Q: The target is bacterial large ribosomal subunit protein uL23: MKSPYEVIKRPIITEKSMSLLDENKYTFEVDKNANKPEIKAAIEQIFDGVKVKKVRTMNYEGKKVRTRHGIGKKADWKKAVVTLTDDSAEIEYFEGL

The starting design is an 83-residue minibinder: EEISDDELEEIFRELAELLQEFMERSRWRGWIRDLFEAIADFFLEIRRKKRANSPRSKKYVRFMRKQPESLRRALERLERRRQ

How does it sit on the target?

A: The binder has three helices, but the prediction cannot place it reliably. All structures here are computed, and each outcome comes from comparing predicted interfaces, with nothing measured.

Q: What do the binder replacements F22L, W28R and K59R do?

A: They lie in helix 1, the following loop and helix 3, with no established contacts. The calculation shows no real preference, and placement stays uncertain. The start remains the parent, meaning the best design so far, on which each trial builds.

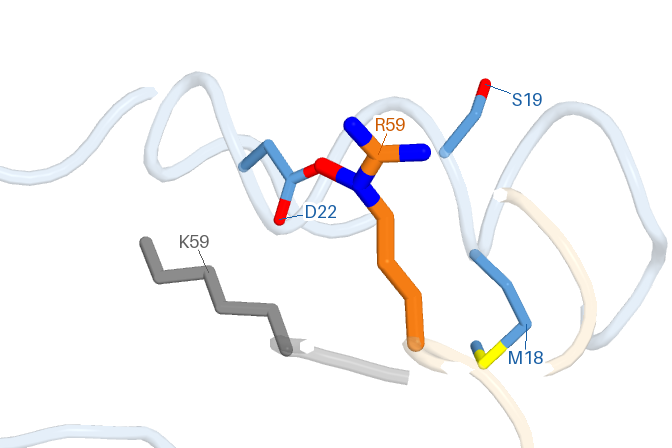
K59R near target M18, S19 and D22, with the old binder laid onto the new pose (old side chain gray, new orange, target blue). Here and below, any dashes link polar atoms that lie close in one sampled model; the text counts only contacts that most of the models share.

Q: What about L15P in helix 1, with Q67Y and S70V in helix 3?

A: This variant is predicted to bind worse. It also lacks a reliable pose, so contacts offer no explanation, though proline may disrupt helix 1.

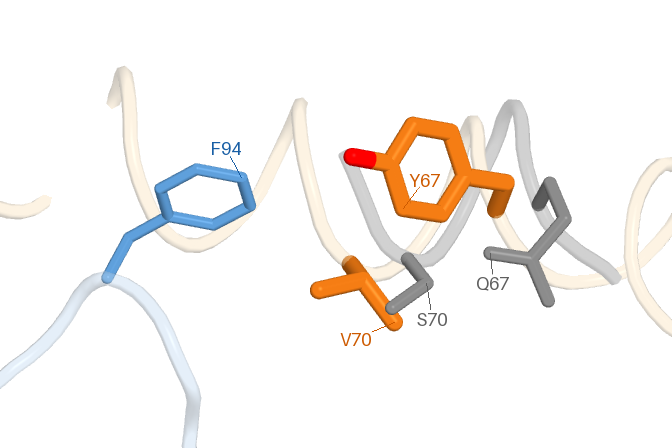
S70V and Q67Y near target F94, with the old binder laid onto the new pose.

Q: And I32Y and A38W in helix 2, with K59M?

A: The calculation disfavors them. Two bulkier side chains might crowd helix 2, but without a settled pose that is conjecture.

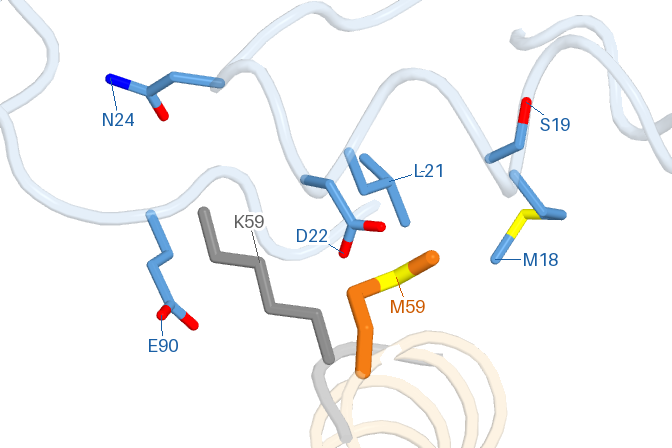
K59M near target M18, S19, L21 and D22.

Q: What does L71A in helix 3 do alone?

A: Predicted binding is about the same, so it is not kept. The binder does find a pose, with A71 against the target's F94.

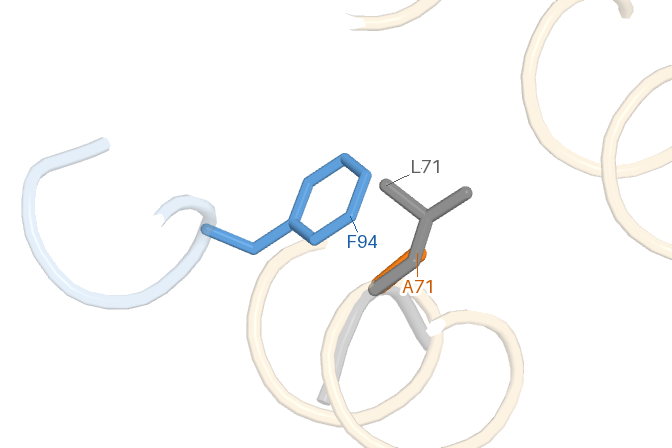
L71A beside target F94.

Q: How about W31I in helix 2, with K66E and R73H in helix 3?

A: Together they are disfavored. They remove a large ring and two positive charges, but neither design is placed well enough to show which matters.

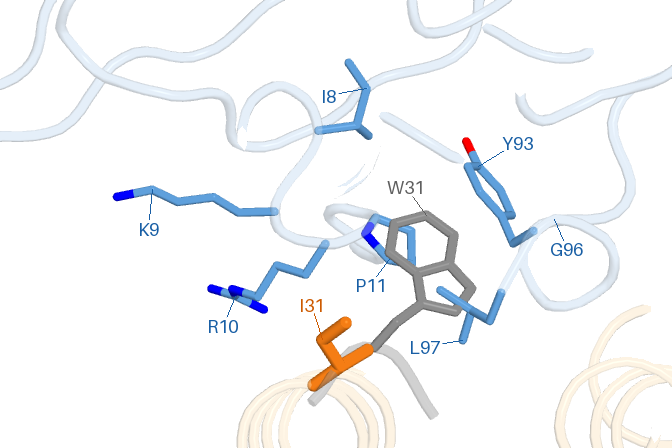
W31I near target I8, K9, R10 and P11.

Q: Suppose F22L is paired with F42V in helix 2?

A: The pair is predicted to bind better, and this design becomes the parent. L22 rests on the target's L97, and V42 on its I13. Smaller hydrophobic side chains may let the helices settle against the target, though neither replacement is tested alone.

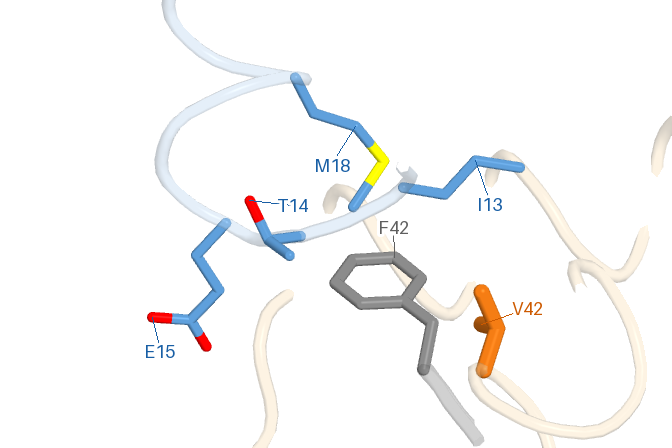
F42V near target I13, T14, E15 and M18.

Q: What happens with L22W, W28I and W31V?

A: All three parent residues touch the target's L97. W28 and W31 also meet its Y5, and W31 reaches its K9, I46 and F47 and hydrogen-bonds to its I8 backbone. The variant is predicted to bind worse. Its placement becomes uncertain, perhaps because valine cannot fill the space W31 leaves, although the other replacements may contribute.

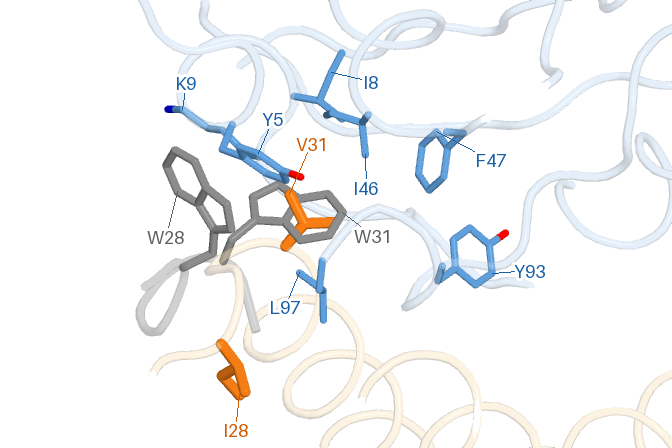
W31V and W28I laid onto the earlier pose, near target Y5, I8 and L97.

Q: And K49I in helix 2, with K59W and F63V?

A: K49 and K59 form salt bridges with the target's E15 and D22 respectively, while F63 lies against its I13, M18 and Y93. The calculation strongly disfavors the change. No dependable pose remains, plausibly because charge pairing and hydrophobic packing go together.

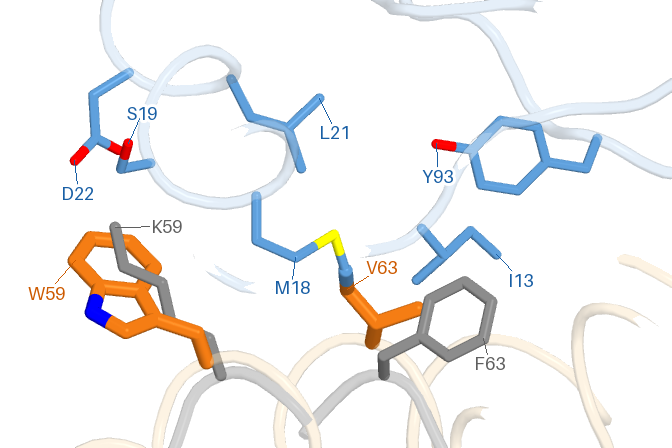
K59W and F63V near target I13, M18, D22 and Y93.

Q: What about W31K with Y60T?

A: W31 has the broad contacts already described. Y60, in helix 3, touches the target's T14, E15 and M18 and hydrogen-bonds to the E15 backbone. Predicted binding is far worse, with no clear pose. Lysine and threonine probably cannot replace the packing surface of two aromatic residues.

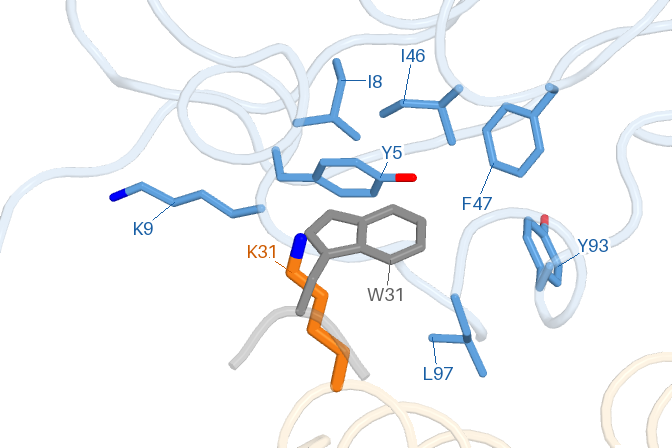
W31K near target Y5, I8, K9 and F47.

Q: How do S57L, F63P and A74H fare in helix 3?

A: S57 grazes the target's E15, F63 covers the patch around its M18, and A74 meets its F94. This set is heavily disfavored and cannot be placed reliably. Proline is a likely contributor, since it removes the ring and can break the helix.

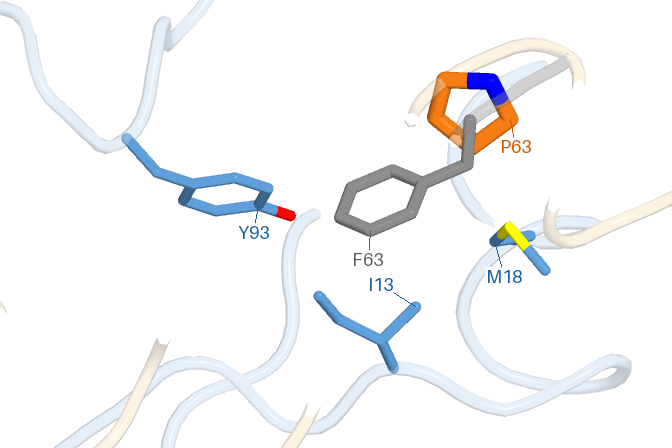
F63P laid onto the earlier pose, near target I13, M18 and Y93.

Q: And L71I with R77H, in the same helix?

A: L71 touches the target's F94, and R77 hydrogen-bonds to the backbone of its F94 and E95. The pair is predicted to bind worse. I71 keeps its contact, but H77 has no stable partner, and the binder's R81 loses its bond to the target's L97 backbone. Histidine may lack the reach of arginine.

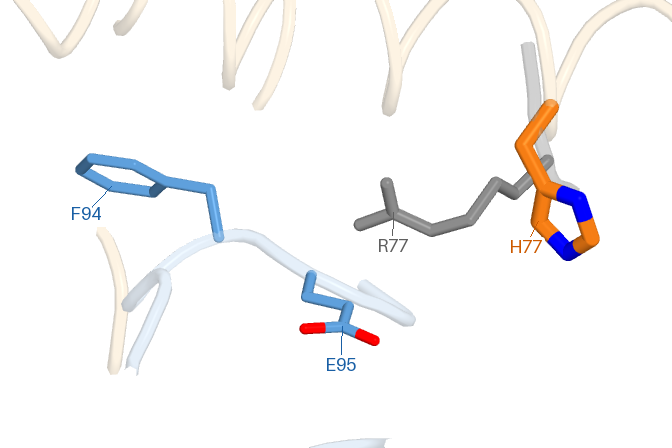
R77H beside target F94 and E95.

Q: What comes of L35I and A38S in helix 2, with S70Q?

A: L35 lies against the target's P11, Y93 and F94, while A38 and S70 only skim the surface. The calculation favors the trio, making it the parent. I35 trades the target's Y93 for its I13, S38 hydrogen-bonds to its R10, and Q70 meets its E92. The binder's W31 also gains a bond to the target's Y93 backbone. Firming up marginal contacts may explain the shared gain.

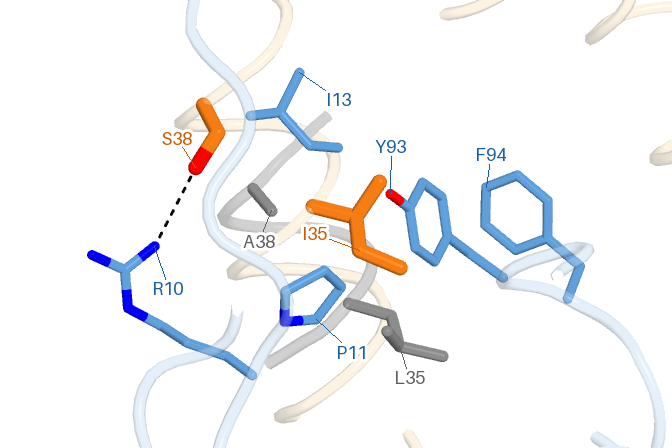
L35I and A38S near target R10, P11, I13 and F94.

Q: What does Q67L do by itself?

A: Q67 only brushes the target's F94. With leucine, the design is predicted to bind far worse. That faint contact is unchanged and does not explain the drop. Elsewhere, the binder's K66 loses a salt bridge to target E90, and binder I39 and K59 lose packing on target I13 and M18, suggesting a wider shift.

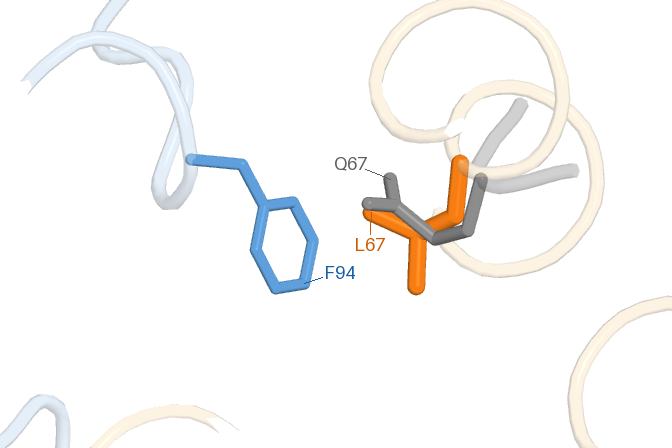
Q67L beside target F94.

Q: How about S38F and I46V in helix 2, with F63H?

A: S38 bonds to the target's R10, I46 touches its E15, and F63 sits on its hydrophobic patch. The result is strongly disfavored, with no trustworthy pose. Every F63 replacement so far accompanies a large loss, which suggests phenylalanine matters, although none isolates it.

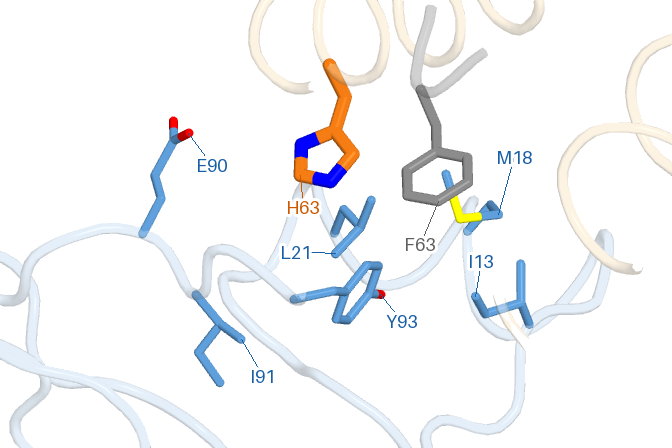
F63H near target I13, M18, L21 and Y93.

Q: And V42A, R51P and L78M?

A: V42 contacts the target's T14 and E15, R51 in the second loop pairs with that E15, and L78 in helix 3 grazes the target's L97. Predicted binding is much worse, and the pose is uncertain. Losing both packing and a salt bridge around E15 could be responsible.

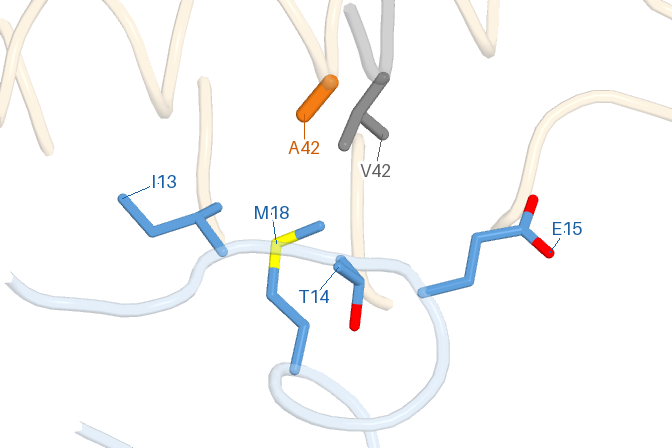
V42A near target I13, T14, E15 and M18.

Q: What happens with W28R alone?

A: W28 rests against the target's Y5 and L97. Arginine is favored and joins the parent. It keeps both contacts, while the binder's W31 gains packing on target F47. Its long, flexible chain may give W31 room to settle, a benefit not apparent in the poorly placed first trial.

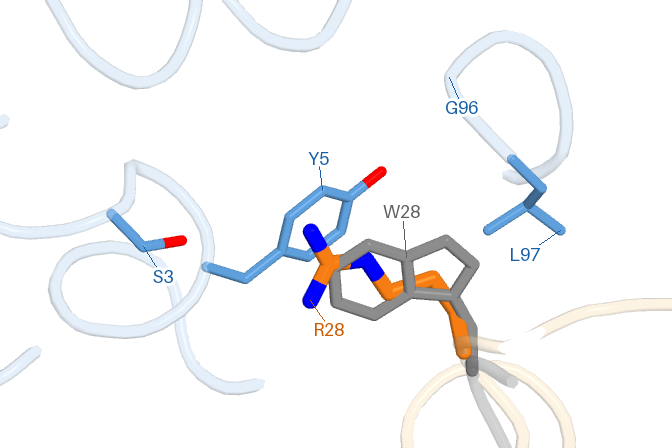
W28R near target S3, Y5, G96 and L97.

Q: What about S38D, K59R and L71A?

A: S38 bonds to the target's R10, K59 lies along its M18 and S19 and pairs with its D22, and L71 touches its F94. The combination is predicted to bind better and is kept. D38 forms a salt bridge with target R10, and both touches target I13 and bonds to its backbone. R59 keeps its partners and adds target L21, while A71 still meets F94. The new charge pair is a plausible cause, but this trial cannot divide the credit.

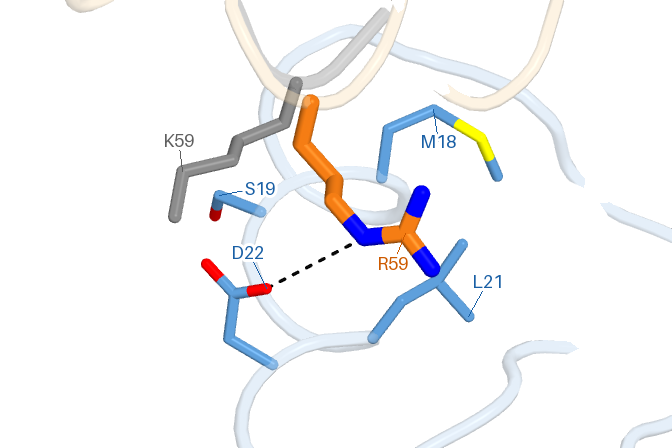
K59R near target M18, S19, L21 and D22.

Q: Which design is best overall?

A: That last one, carrying F22L, W28R, L35I, A38D, F42V, K59R, S70Q and L71A. It has a confidently modelled interface and is predicted to bind far better than the start: EEISDDELEEIFRELAELLQELMERSRRRGWIRDIFEDIADVFLEIRRKKRANSPRSKRYVRFMRKQPEQARRALERLERRRQ

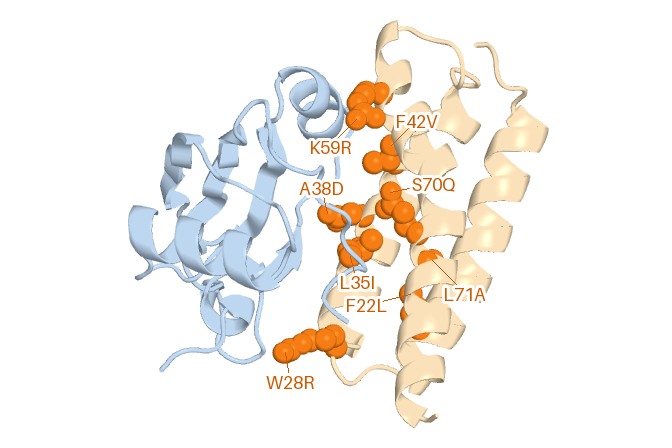
The final complex, with the target pale blue, the binder pale orange and side chains that differ from the start as orange spheres.

Q: So what does this target want from a binder?

A: The predictions favor two aromatic anchors: W31 against the target's Y5, I8 to P11 and F47, and F63 against its I13, M18 and Y93. Smaller hydrophobic residues fit around them, with L22, I35, A71 and A74 on the target's F94, and V42 beside its T14 and E15.

They also favor complementary charges: D38 for the target's R10, R51 and R56 for its E15, R59 and R62 for its D22, and K66 and R73 for its E90 and E92. Arginine's length appears useful at binder position 28 for packing, and at 77 and 81 for reaching the backbone of the target's tail.

The calculation disfavors leucine at binder position 67. Judging from combined replacements, it also disfavors removing either anchor, putting proline in a helix, shortening R77, or stripping the positive charges that face the target's E15 and D22.